# A nanobody against the RelE toxin, side chain by side chain

On RelE, an addiction module toxin from Campylobacter, a helix near the end of the chain lies beside a patch of strands and loops. Together they present the surface this nanobody covers, a mix of nonpolar and charged side chains.

The target sequence: MYEIVYYNNKITKFINSLESSYKEKAYKMIQELAINGNKLDEQHSKTRCDDIFKIRLKTPRHSIRIFYAFETKLFILHAYAKKDNATKNKDLEICVKRLKDIKRMLTV

The starting nanobody: EVQLVESGGGLVQPGGSLTLSCAASGFTVSNYNLAWYRQAPGKKRELVAFILVEGLAIYMDSVKGRFTISRDNAKNSVYLQMNSLRAEDTAVYYCAADRTRGNFVSWGQGTLVTVSS

This is the structural model for those sequences.
């Protein structure tokens, strides 16, 4: 079972702002990844970056994205409500920078 | 000239506490990822904890819940609060500053922590 590490409190604050059934579902999906390891299905997909994956969670009002990576731990890198655009380069670039910093500190 | 100077090490009984300090000079810690590493006799240097510029703190499993890393940008310092110390925590502890750009790493000289009854 991987330890779950949230990059900052903005991620948990965002998830906690969801309606309670979706909040619970988001945390269950993260917990399932920690227990079972990475997977790909209709709710779990790759990004353009090999090491960064995303949870897709639809609510009546929004498409929620939760970005994560597996290293020695399960790192939750970013979470947001997707507007009606394709994946924004900015959100993925944030995750790439965050993961790069984590990897460097783990391997020094 | 860039320097990191660790202090606060010493002899402590199992279950005891120590606070390690690392004062930086020649650069400003606010722009760097910071870490504590340790090296026990006959072992490789290992990560204890790191703290990123954005504030994320990560701990190795053996110290999680017992150790706390923090930074004080005003004092240009990084700290390691060590609680519930165990014999296996005996090591020389090193402070490090790392910039992802340029792959620069600075190390201190270390401070010895001995946990013994």
């Amino acid at each position: 079972m991987y330890e779950i590490v949230y990059y900052n409190n903005k991620i948990t604050k965002f998830i906690n702002s969801l309606e309670s059934s979706y909040k619970e579902k988001a945390y269950k999906m993260i917990q399932e990844l920690a227990i079972n390891g990475n997977k790909l299905d209709e709710q779990h997909s790759k990004t353009r970056c090999d090491d960064i994956f995303k949870i897709r969670l639809k609510t009546p009002r929004h498409s929620i994205r939760i970005f994560y990576a597996f290293e020695t731990k399960l790192f939750i890198l970013h979470a947001y409500a997707k507007k009606d655009n394709a994946t924004k380069n900015k959100d993925l670039e944030i995750c790439v920078k965050r993961l790069k910093d984590i990897k460097r500190m783990l391997t020094v | 000239e860039v320097q990191l100077v660790e202090s606060g090490g010493g002899l402590v009984q199992p279950g005891g506490s120590l606070t390690l300090s690392c004062a930086a000079s020649g650069f400003t810690v606010s722009n760097y990822n910071l870490a504590w590493y340790r090296q026990a006799p006959g072992k490789k240097r290992e990560l204890v904890a790191f703290i990123l510029v954005e504030g994320l703190a990560i701990y190795m499993d053996s110290v999680k819940g017992r150790f706390t890393i923090s930074r004080d940008n005003a004092k240009n310092s990084v700290y390691l609060q060590m609680n519930s110390l165990r014999a296996e925590d005996t090591a020389v502890y090193y402070c490090a500053a790392d910039r992802t750009r340029g792959n620069f790493v600075s190390w201190g000289q270390g401070t010895l922590v001995t946990v013994s009854s």

All structures and binding outcomes here are predicted, not measured. Each candidate makes replacements in the current lead, initially the starting nanobody, and is compared with it. Residues are numbered sequentially along each chain.

## CDR2 and the edge of CDR3

With isoleucine 58 to methionine in CDR2, the complex is predicted to be about as stable as before, and the lead stays. Ile58 rests against the target's Val5 and Phe75. Flexible methionine keeps Phe75 and exchanges Val5 for Lys73 and Leu106, apparently an even trade.

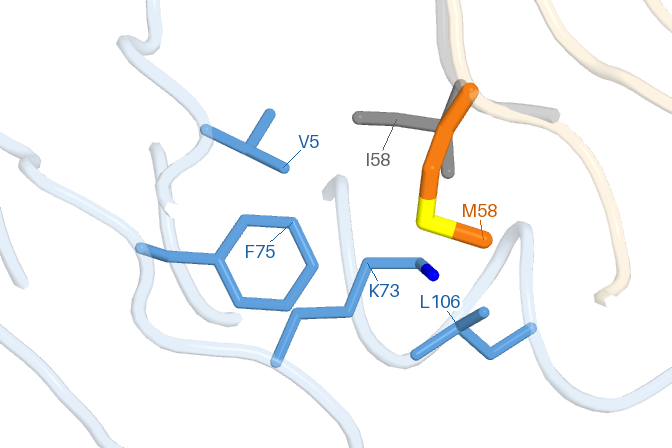
Isoleucine 58 to methionine, with the old side chain gray, the new one orange and the target's Val5, Lys73, Phe75 and Leu106 blue. Throughout, dashed lines are the polar contacts of just the one model drawn; the text follows the consensus of the predictions, so the two can differ.

For leucine 52 to histidine, also in CDR2, the computed verdict is strongly detrimental. Leu52 lies against the target's Tyr7, while the histidine candidate cannot be placed reliably. A polar ring may be a poor substitute for leucine's nonpolar surface.

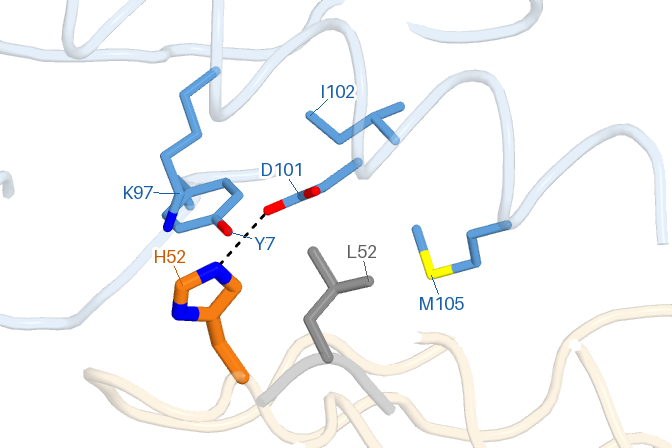
Leucine 52 to histidine, with the target's Tyr7, Asp101 and Ile102.

Between the current lead and a candidate with asparagine 103 to arginine, neither is clearly the better predicted binder. In CDR3, Asn103 only grazes the target's Arg104 and arginine finds no lasting partner, so little seems to be at stake.

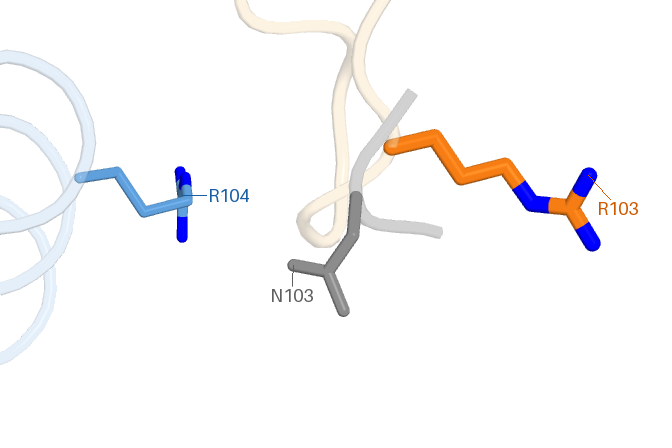
Asparagine 103 to arginine, with the target's Arg104.

After phenylalanine 50 to leucine together with leucine 52 to valine, predicted binding deteriorates. In the lead's CDR2, Phe50 covers the target's Met105 and Leu106, and Leu52 meets its Tyr7. The candidate's binding mode is uncertain. Smaller side chains may leave gaps, though neither replacement can be blamed individually.

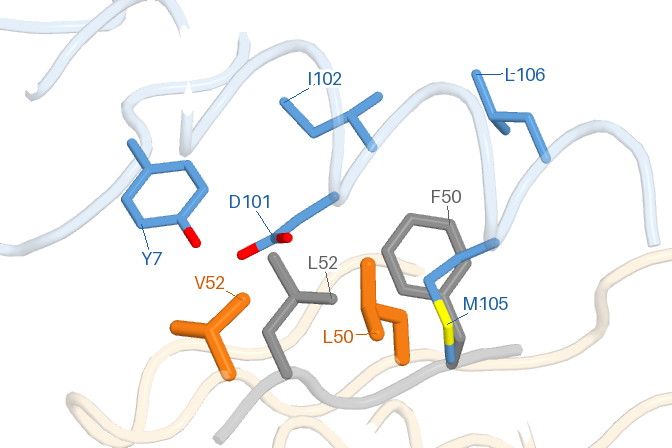
Phenylalanine 50 to leucine and leucine 52 to valine, with the target's Tyr7, Met105 and Leu106.

If the binder changes glutamate 54 to phenylalanine, the complex is expected to be less stable. Glu54 in CDR2 touches the target's Tyr7 and forms a salt bridge with its Arg98. Phenylalanine yields no dependable complex, perhaps because this spot suits an acidic group better than a bulky ring.

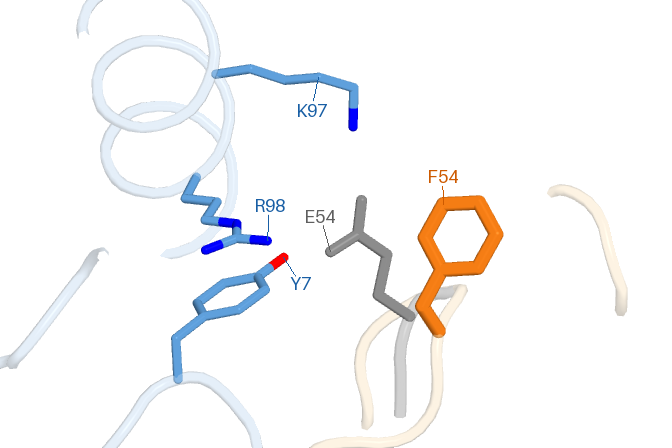
Glutamate 54 to phenylalanine, laid onto the lead's pose, with the target's Tyr7, Lys97 and Arg98.

## Around the target's Met105 and the neighboring strands

The computed verdict on aspartate 98 to alanine is beneficial, and this candidate becomes the current lead. Asp98 in CDR3 forms a salt bridge with the target's Arg104 and leans on its Met105, whereas alanine merely brushes Met105. The contacts do not explain the gain. Possibly, stripping water from aspartate costs more than its salt bridge repays.

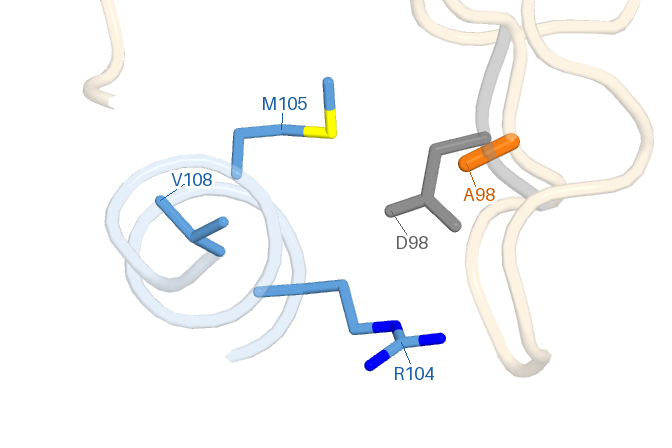
Aspartate 98 to alanine, with the target's Arg104, Met105 and Val108.

Set against asparagine 33 to tyrosine, the current lead is by far the better predicted binder. Asn33 in CDR1 sits against the target's Met105. With tyrosine, no convincing arrangement emerges, which suggests too little room for a large ring.

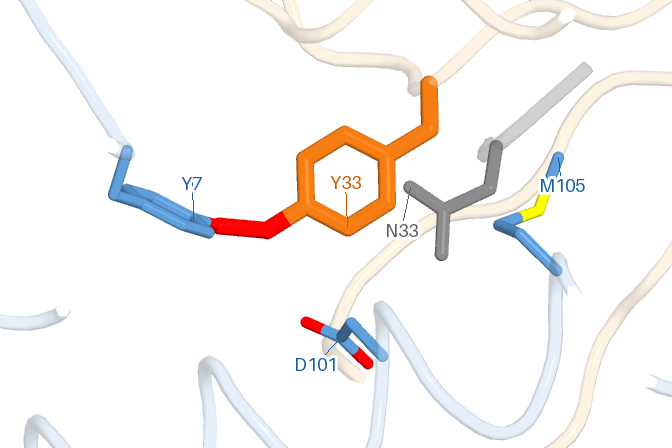
Asparagine 33 to tyrosine, with the target's Tyr7, Asp101 and Met105.

After isoleucine 58 to valine, predicted binding improves, and Val58 joins Ala98 in the lead. Isoleucine here touches the target's Val5, Lys73 and Phe75, and valine keeps the last two. Valine is similarly branched but one carbon smaller, so it may fit more comfortably, although the contacts alone do not show why.

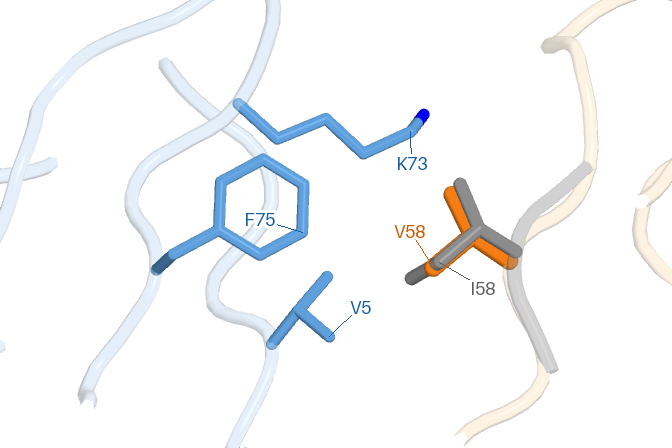
Isoleucine 58 to valine, with the target's Val5, Lys73 and Phe75.

Given both glutamate 54 to tryptophan and alanine 98 to glutamine, the complex is expected to be far less stable. In the lead, Glu54 hydrogen bonds to the target's Tyr7, and Ala98 skims its Arg104 and Met105. The candidate's placement is unreliable. Added bulk at either position could be responsible.

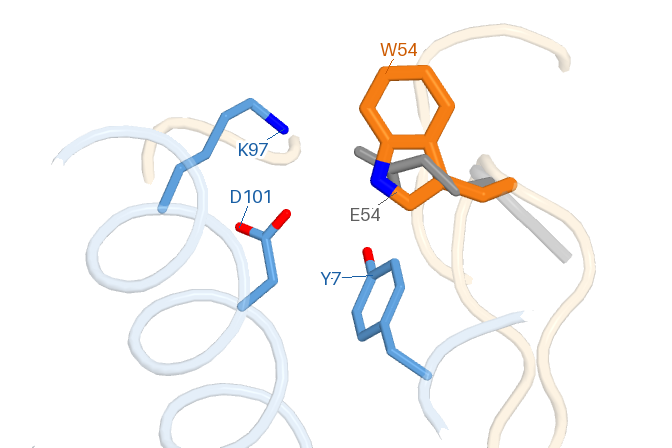
Glutamate 54 to tryptophan, laid onto the lead's pose, with the target's Tyr7, Lys97 and Asp101.

Phenylalanine 50 to tryptophan is predicted to be severely detrimental. Phe50 nestles among the target's Ile102, Met105 and Leu106, a nonpolar face of the helix. Tryptophan leaves the complex poorly defined, probably because its double ring outgrows the space.

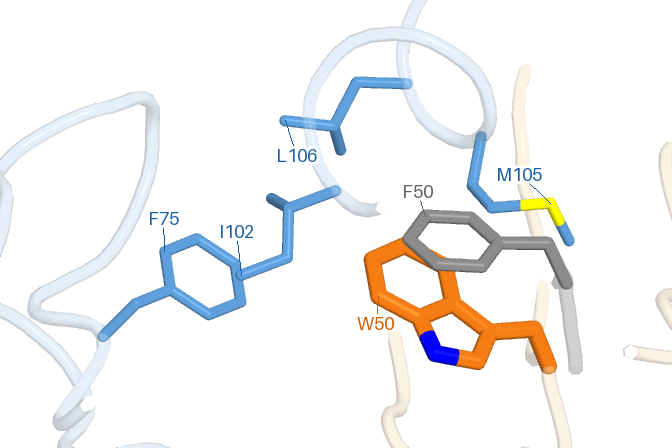
Phenylalanine 50 to tryptophan, with the target's Phe75, Ile102, Met105 and Leu106.

Comparing leucine 56 to isoleucine with the current lead, the prediction favors neither, so leucine stays. This CDR2 position keeps the target's Tyr7 but loses its Ile102, while the binder's Glu54 picks up the target's Asn8. The shifts may roughly cancel.

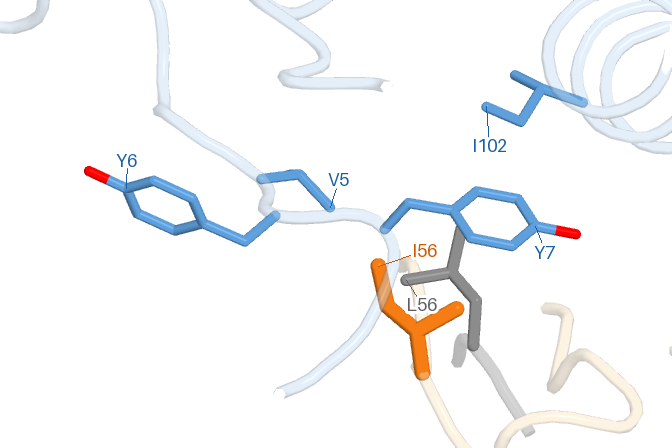
Leucine 56 to isoleucine, with the target's Val5, Tyr7 and Ile102.

## CDR3 along the helix, with CDR1 and CDR2 alongside

After threonine 100 to glutamine and glycine 102 to glutamine, modelled binding improves, and both enter the lead. Position 100 shifts its light touch from the target's Arg104 to Asp101, while position 102 keeps a backbone hydrogen bond to Arg104. Between them, the binder's Arg101 gains contact with the target's Lys97 and a backbone hydrogen bond to its Asp101. The pair may settle CDR3 against the helix, but their contributions cannot be separated.

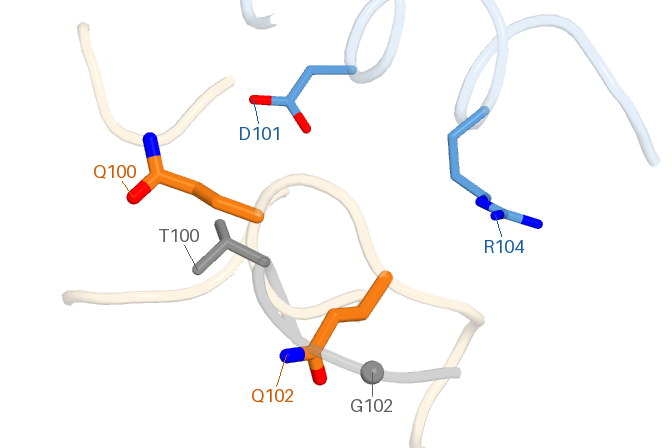
Threonine 100 and glycine 102, each to glutamine, with the target's Asp101 and Arg104.

With leucine 34 to aspartate and phenylalanine 50 to leucine, the complex is predicted to be much less stable. Leu34 in CDR1 hardly reaches the target's Met105, while Phe50 covers the helix's nonpolar face. No trustworthy placement results. Both candidates containing Leu50 lose ground, which hints that the ring matters, but neither isolates it.

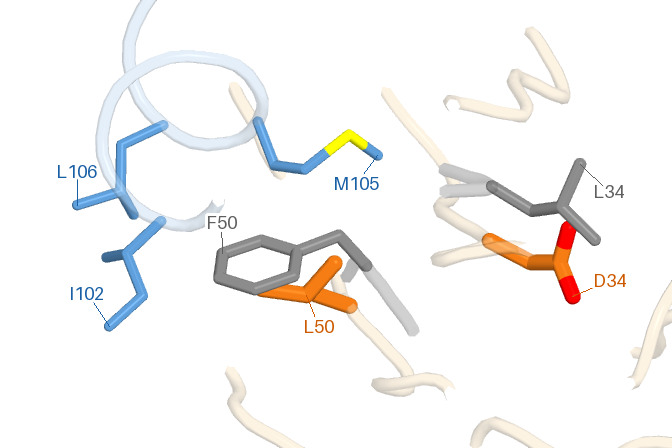
Leucine 34 to aspartate and phenylalanine 50 to leucine, with the target's Ile102, Met105 and Leu106.

For tyrosine 59 to methionine, the computed verdict is detrimental. This CDR2 position's backbone hydrogen bond to the target's Lys73 fades to a faint touch. The binder's Phe50 and Val58 also lose the target's Ile102 and Phe75, respectively, although its Met60 gains Leu106. Tyrosine may brace this stretch of the nanobody.

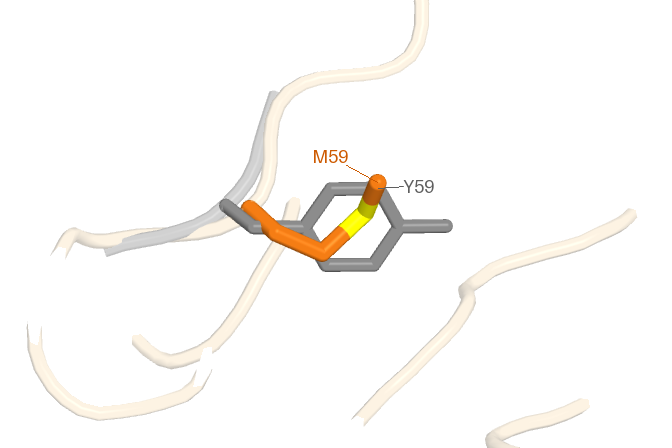
Tyrosine 59 to methionine, with no target residue near enough to draw.

Between glutamate 54 to aspartate and the current lead, neither is the better predicted binder, and glutamate remains. The shorter acid preserves both packing and hydrogen bonding with the target's Tyr7, which may be why it is tolerated. Nearby, the binder's Leu56 trades the target's Val5 for Ile102.

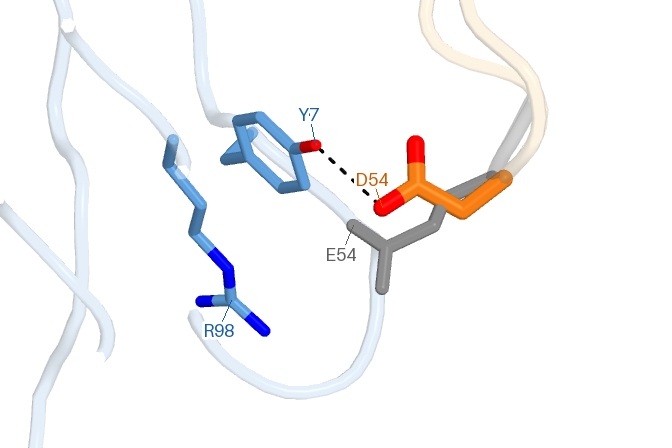
Glutamate 54 to aspartate, with the target's Tyr7 and Arg98.

After arginine 101 to tryptophan and glutamine 102 to aspartate, predicted binding remains comparable, and neither is kept. Tryptophan gives up arginine's salt bridge to the target's Asp101 and its contacts with Lys100, but lies against Lys97 and Asp101. Backbone hydrogen bonds to the target's Asp101 and Arg104 survive and may hold the loop in place, while contacts elsewhere show both gains and losses.

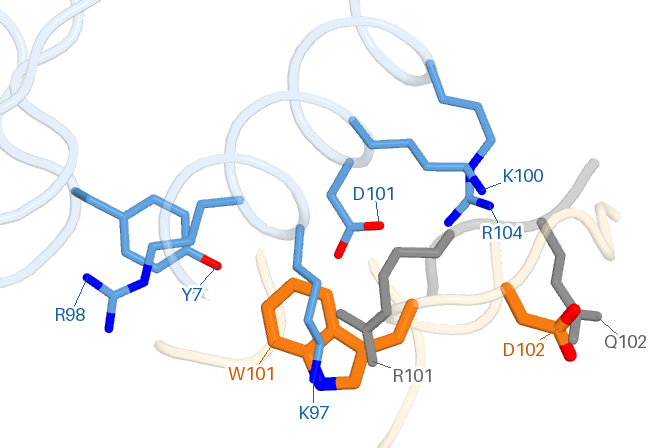
Arginine 101 to tryptophan and glutamine 102 to aspartate, with the target's Lys97, Lys100, Asp101 and Arg104.

If the binder changes leucine 34 to glutamate, the complex is expected to be about as stable, leaving the lead unchanged. Both residues only skim the target's Met105, so this side chain seems to contribute little to the interface.

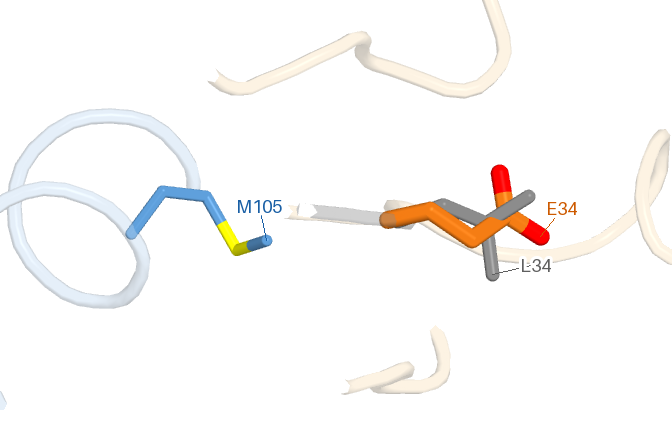
Leucine 34 to glutamate, with the target's Met105.

Glutamine 102 to tyrosine is computed to be detrimental. The backbone hydrogen bond to the target's Arg104 disappears, tyrosine finds no consistent partner, and the binder's Arg101 loses the target's Lys97. Glycine, glutamine and aspartate all keep that bond, so the bulky ring may displace the loop.

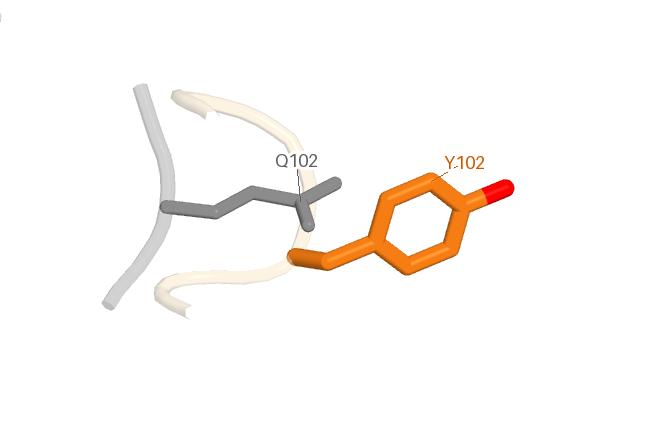
Glutamine 102 to tyrosine, with the lead laid onto the new pose and no target residue near enough to draw.

## The whole interface

The best design overall carries isoleucine 58 to valine, aspartate 98 to alanine, threonine 100 to glutamine and glycine 102 to glutamine. It is predicted to bind far better than the starting nanobody, and its interface is modelled with confidence.

Its sequence: EVQLVESGGGLVQPGGSLTLSCAASGFTVSNYNLAWYRQAPGKKRELVAFILVEGLAVYMDSVKGRFTISRDNAKNSVYLQMNSLRAEDTAVYYCAAARQRQNFVSWGQGTLVTVSS

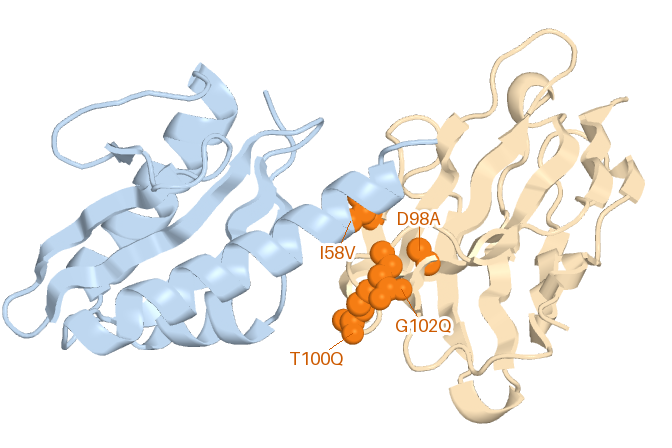
The final complex, with the target pale blue, the binder pale orange and the side chains that differ from the start as orange spheres.

The predictions favor a closely fitted nonpolar center, with the binder's Phe50 on the target's Ile102, Met105 and Leu106. Around the target's Tyr7, they favor leucine at binder position 52, either acid at 54, and leucine or isoleucine at 56. Near its Lys73 and Phe75, they prefer compact valine at 58 and tyrosine at 59. The binder's framework adds contacts through Tyr37, Arg45, Leu47, Asp61 and Lys64, though no candidate tests them.

In CDR3, the predictions favor small, uncharged alanine at 98 and the glutamine pair at 100 and 102, with backbone hydrogen bonds to the target's Asp101 and Arg104. They disfavor aromatic rings at binder positions 33, 54 and 102, tryptophan at 50, histidine at 52, and shrinking 50 and 52 together.